Biochemist: The target is a glutathione S-transferase from Streptomyces: MQRIEFFTYPVSEQQPDLLWGIRIDGTDLRVHAADATRDLWRQEHVEPSPAEEERFLLLQHDGLPDRGIADAGRHFLGAPTPEFADSTTGSTPVLRCSCGAWSCWPLRTVITVTPETVAWSSFRQPFRKEWGELPMGPYVFDRPAYETALAEPLRLTEDPLVVPPRTAR

The starting design is a 69-residue minibinder: LSKRLLDIVDDVFEEYSEVIFKSDQEKADVSVLRVREVLKERGIKLSSKTHHRLMKHVVKRAREEHAKQ

Where do they meet?

Structural biologist: Mainly along the target's loop from R96 to W105. The binder's helix 2 hydrogen-bonds to that loop's backbone, while helix 3 rests against the loop and reaches the target's helical residues W41 and F56. Every structure and binding outcome discussed here is computed rather than measured.

Biochemist: What happens with K49I, H52Y and K56V, all in the binder's helix 3?

Structural biologist: Predicted affinity increases, and this variant becomes the parent sequence, the basis for further substitutions. Where H52 touches only target W105, Y52 also reaches F56, C97 and C99 and hydrogen-bonds to S98. I49 keeps target F56 and adds V46, V56 stays against target C99, and binder Q25 gains a hydrogen bond to target R96. Uncharged side chains plausibly suit this aromatic, sulfur-rich surface, though no single substitution can take the credit.

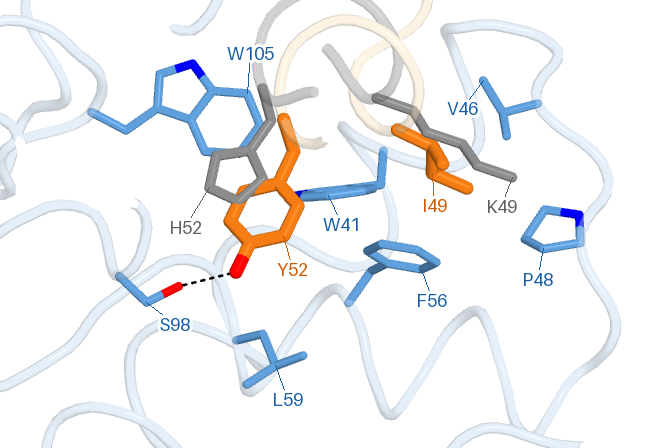
H52Y and K49I near target V46, F56, S98 and W105, with old side chains gray, new ones orange and target residues blue. Each close-up shows one of several predicted models, with close polar atoms joined by dashes; only those that persist from model to model count as bonds in the text.

Biochemist: What about R36E in helix 2, together with I49K?

Structural biologist: This variant is expected to be a weaker binder. R36 donates a hydrogen bond to the backbone of target S103, which glutamate cannot do. K49 loses target V46 and brings a positive charge near target R166. Either change could be responsible.

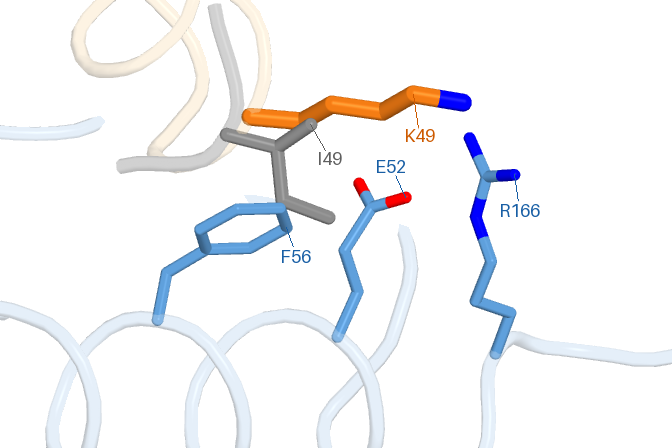
I49K near target E52, F56 and R166, with the old binder laid onto the new pose.

Biochemist: And Q25N in helix 2 with R53M in helix 3?

Structural biologist: Predicted affinity decreases sharply. In the parent sequence, Q25 hydrogen-bonds to target R96 and the G100 backbone, while R53 sits near the like-charged target R166 and R169. Asparagine may be too short for those bonds, but the variant cannot be placed reliably, so its contacts are unknown.

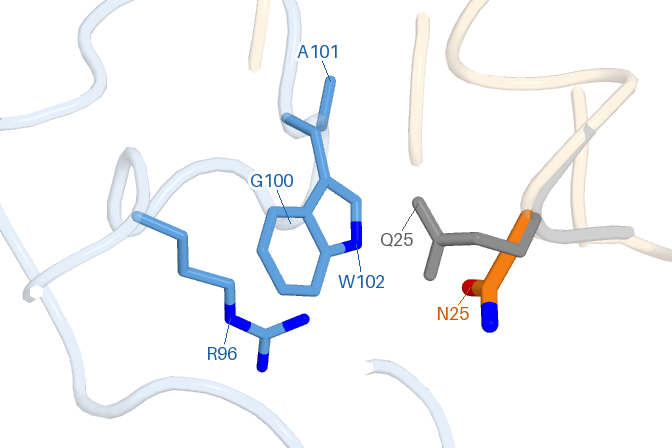
Q25N beside target R96, G100, A101 and W102.

Biochemist: What does S47V do, in the loop before helix 3?

Structural biologist: It makes for a much weaker predicted binder. S47 only grazes target E44 and V46, and valine grazes E44. Elsewhere, binder H51 gains a hydrogen bond to target W105, but Q25 loses target R96 and Y52 loses target F56. The local contacts explain little; perhaps branched valine distorts the binder's loop.

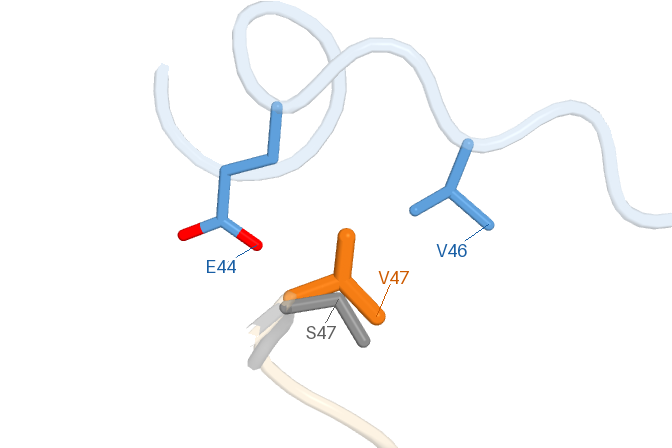
S47V beside target E44 and V46.

Biochemist: How does Y52M fare?

Structural biologist: Predicted affinity decreases. Methionine touches target W41, F56 and W105, but gives up C97, C99 and the hydrogen bond to S98. Hydrophobicity alone seems a poor replacement for a ring tipped with a hydroxyl.

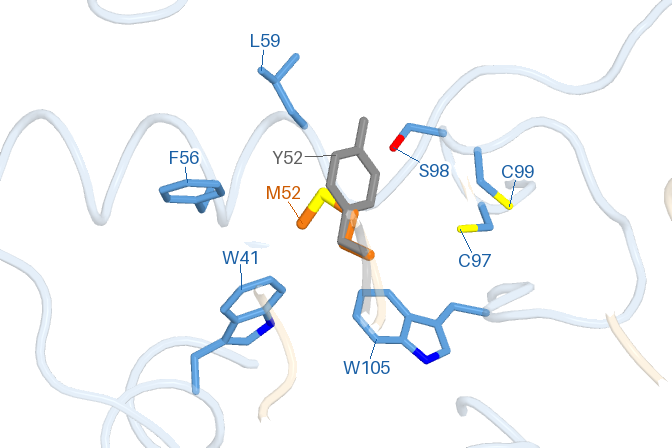
Y52M among target W41, F56, C97, S98, C99 and W105.

Biochemist: And R36E by itself?

Structural biologist: A much weaker binder is expected. Glutamate still lies against target F127 but loses the backbone bond to S103, and binder Q25, V32 and Y52 lose contacts too. A negative charge probably sits badly near backbone carbonyls. The contacts do not explain why the decrease is milder alongside I49K.

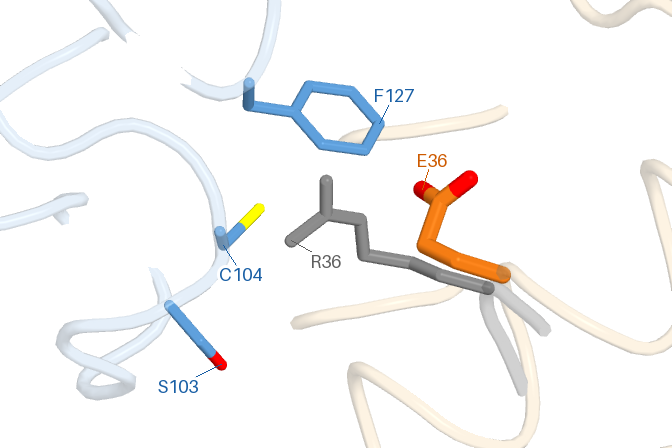
R36E beside target S103, C104 and F127.

Biochemist: Suppose R36V comes with I49T?

Structural biologist: Predicted affinity decreases. Valine also retains target F127 without bonding to the S103 backbone, and binder Q25 loses target R96. T49 keeps target F56 and adds a hydrogen bond to E47, apparently too little to compensate.

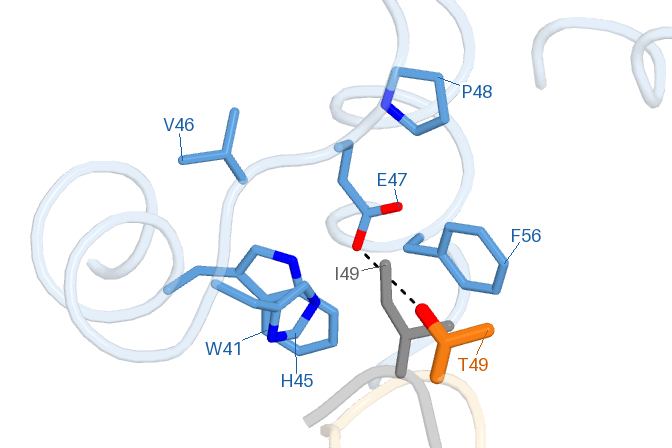
I49T near target V46, E47 and F56.

Biochemist: What about R36K with Y52T?

Structural biologist: There is a large decrease in predicted affinity. Lysine bonds to the backbone of target S103 and C104, though it loses F127. Threonine makes no lasting target contact, whereas tyrosine spans target F56 and the loop. Losing that bridge is the likelier cause, although the substitutions are not separated here.

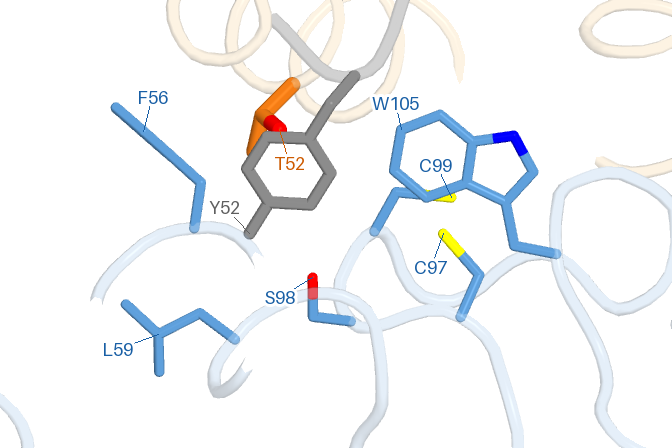
Y52T among target F56, C97, S98, C99 and W105.

Biochemist: What follows from E18D in a binder loop and A28I in helix 2?

Structural biologist: The variant is expected to be a stronger binder, and both substitutions enter the parent sequence. Neither residue at position 18 steadily touches the target. Isoleucine reaches target A101, which alanine does not, and neighboring binder D29 gains hydrogen bonds to the backbone and side chain of target S103. The added nonpolar bulk may seat helix 2 more snugly.

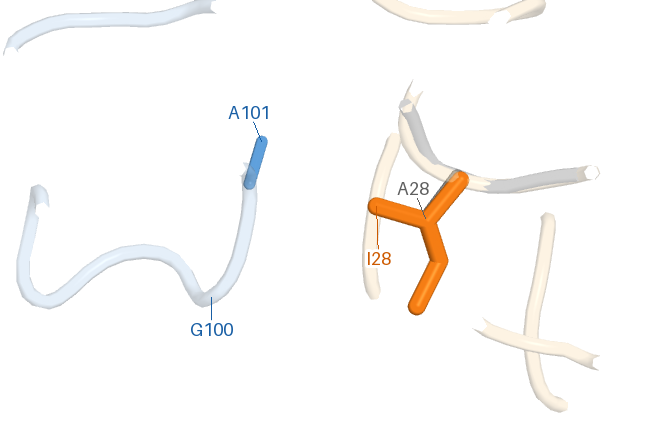
A28I beside target G100 and A101.

Biochemist: How does Q25R compare?

Structural biologist: Predicted affinity decreases steeply. Glutamine's hydrogen bonds to target R96 and G100 disappear, and arginine merely brushes target E83 and W102. Binder D29 and V32 also lose loop contacts. Arginine cannot accept a hydrogen bond from R96 and may be repelled by it.

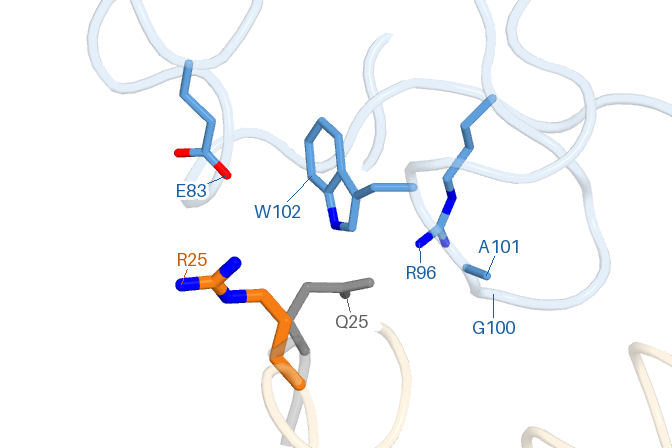
Q25R near target E83, R96, G100 and W102.

Biochemist: And I49L?

Structural biologist: That variant is expected to be a far weaker binder. Both isoleucine and leucine lean on target F56, so the contacts do not explain the result. Their different branching may matter.

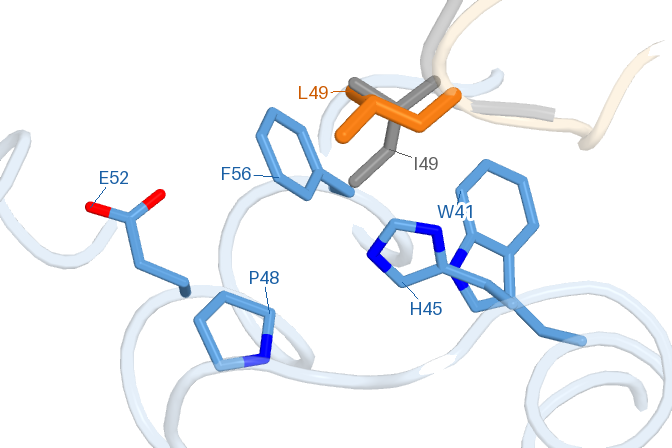
I49L near target W41, H45, P48 and F56.

Biochemist: What happens with I28A, leaving D18 in place?

Structural biologist: Predicted affinity decreases. The contact with target A101 goes, along with the bonds binder D29 gained to target S103. This isolates position 28 and supports isoleucine as a source of the earlier increase.

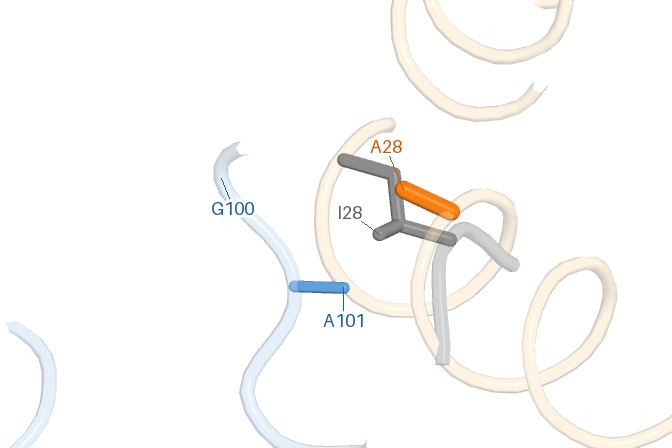
I28A beside target G100 and A101.

Biochemist: What does H51F do in helix 3?

Structural biologist: Predicted affinity increases, so F51 joins the parent sequence. Histidine touches target W105, whereas phenylalanine covers both W105 and C104. Binder Y52 also now reaches target L59. A larger, nonpolar ring probably fits this tryptophan and cysteine surface better.

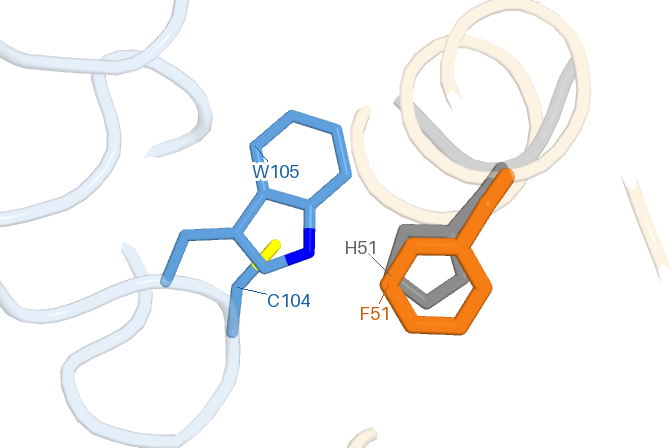
H51F beside target C104 and W105.

Biochemist: And I49F combined with Y52H?

Structural biologist: The expected result is a weaker binder. F49 adds target H45 and P48 to W41 and F56. H52 retains target S98 and W105 but loses F56, L59, C97 and C99, and binder R36 loses its bonds to the target backbone. Broader contact at position 49 seems not to offset those losses.

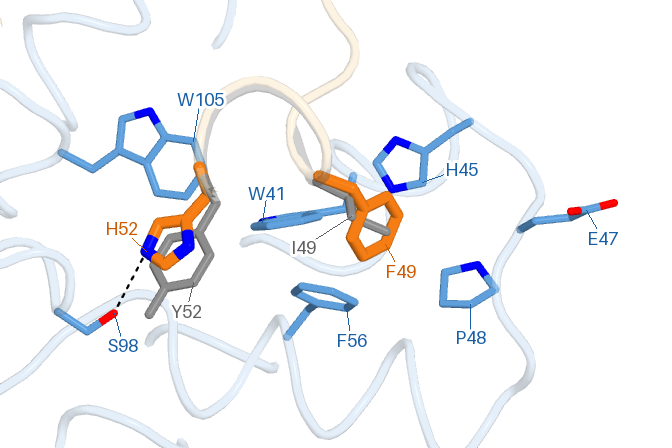
Y52H and I49F near target W41, H45, P48, F56, S98 and W105.

Biochemist: What about V56M?

Structural biologist: Predicted affinity is essentially unchanged, and the parent sequence keeps valine. Both side chains rest on target C99, so methionine's extra length appears to add nothing.

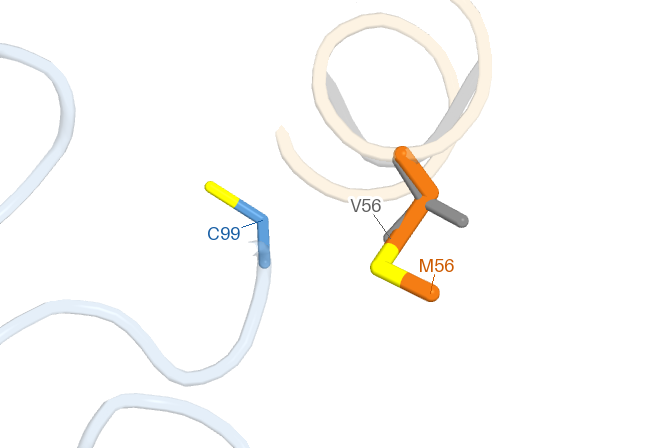
V56M beside target C99.

Biochemist: How do V32K in helix 2 and S48W and I49F in helix 3 fare together?

Structural biologist: Predicted affinity decreases greatly. In the parent sequence, V32 nestles against target A101 and S103, S48 hydrogen-bonds to target E44 and R128, and I49 touches target W41 and F56. The variant has no trustworthy binding arrangement. Charge at position 32 or crowding around 48 and 49 could be responsible.

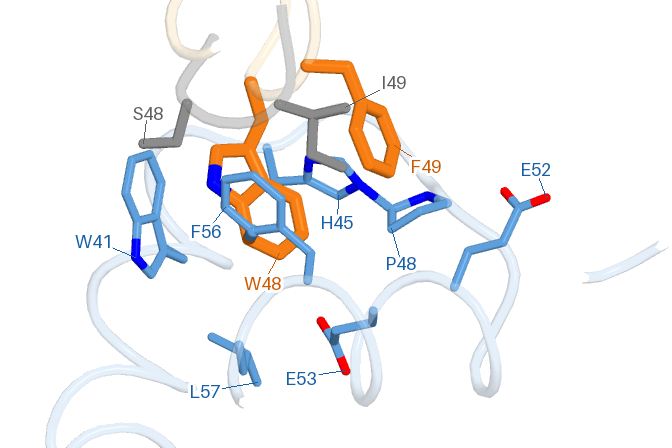
S48W and I49F near target W41, H45, P48 and F56.

Biochemist: And I28A, F51Y and Y52H?

Structural biologist: This combination is expected to be a weaker binder. A28 loses target A101, and binder D29 again loses bonds to target S103. H52 keeps target S98, C99 and W105 but misses F56, L59 and C97. Y51 preserves phenylalanine's contacts, so the other two substitutions are the likelier causes.

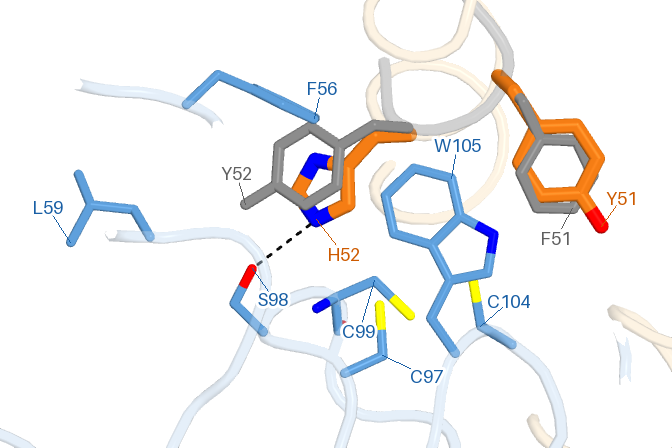
Y52H and F51Y among target F56, S98, C99, C104 and W105.

Biochemist: Which design comes out best overall?

Structural biologist: The one carrying E18D, A28I, K49I, H51F, H52Y and K56V. It is expected to be a much stronger binder than the starting design, and its interface is predicted with confidence.

Its sequence is: LSKRLLDIVDDVFEEYSDVIFKSDQEKIDVSVLRVREVLKERGIKLSSITFYRLMVHVVKRAREEHAKQ

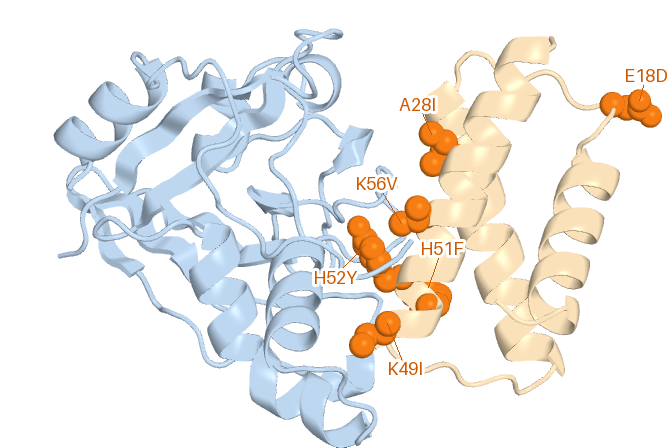
The whole final complex, with the target pale blue, the binder pale orange and side chains that differ from the start as orange spheres.

Biochemist: So what does this target want from a binder?

Structural biologist: The predictions favor hydrogen bonds to its R96 to W105 loop, supported by close nonpolar contact. On the binder's helix 2, that means glutamine at 25, aspartate at 29 and arginine at 36, with isoleucine at 28 and valine at 32 against target A101. On helix 3, they favor phenylalanine at 51 and tyrosine at 52, which links the target's loop to its helical F56 and L59. Isoleucine suits 49, small polar serines fit 47 and 48, and 56 accepts valine or methionine. The case for 29, 32 and 48 rests mainly on modelled contacts, since none is changed alone.

The predictions argue against glutamate at 36, arginine at 25, alanine at 28, valine at 47 and smaller or nonaromatic replacements at 52. Even leucine for isoleucine at 49 is strongly disfavored, so chemical similarity alone does not make a substitution safe.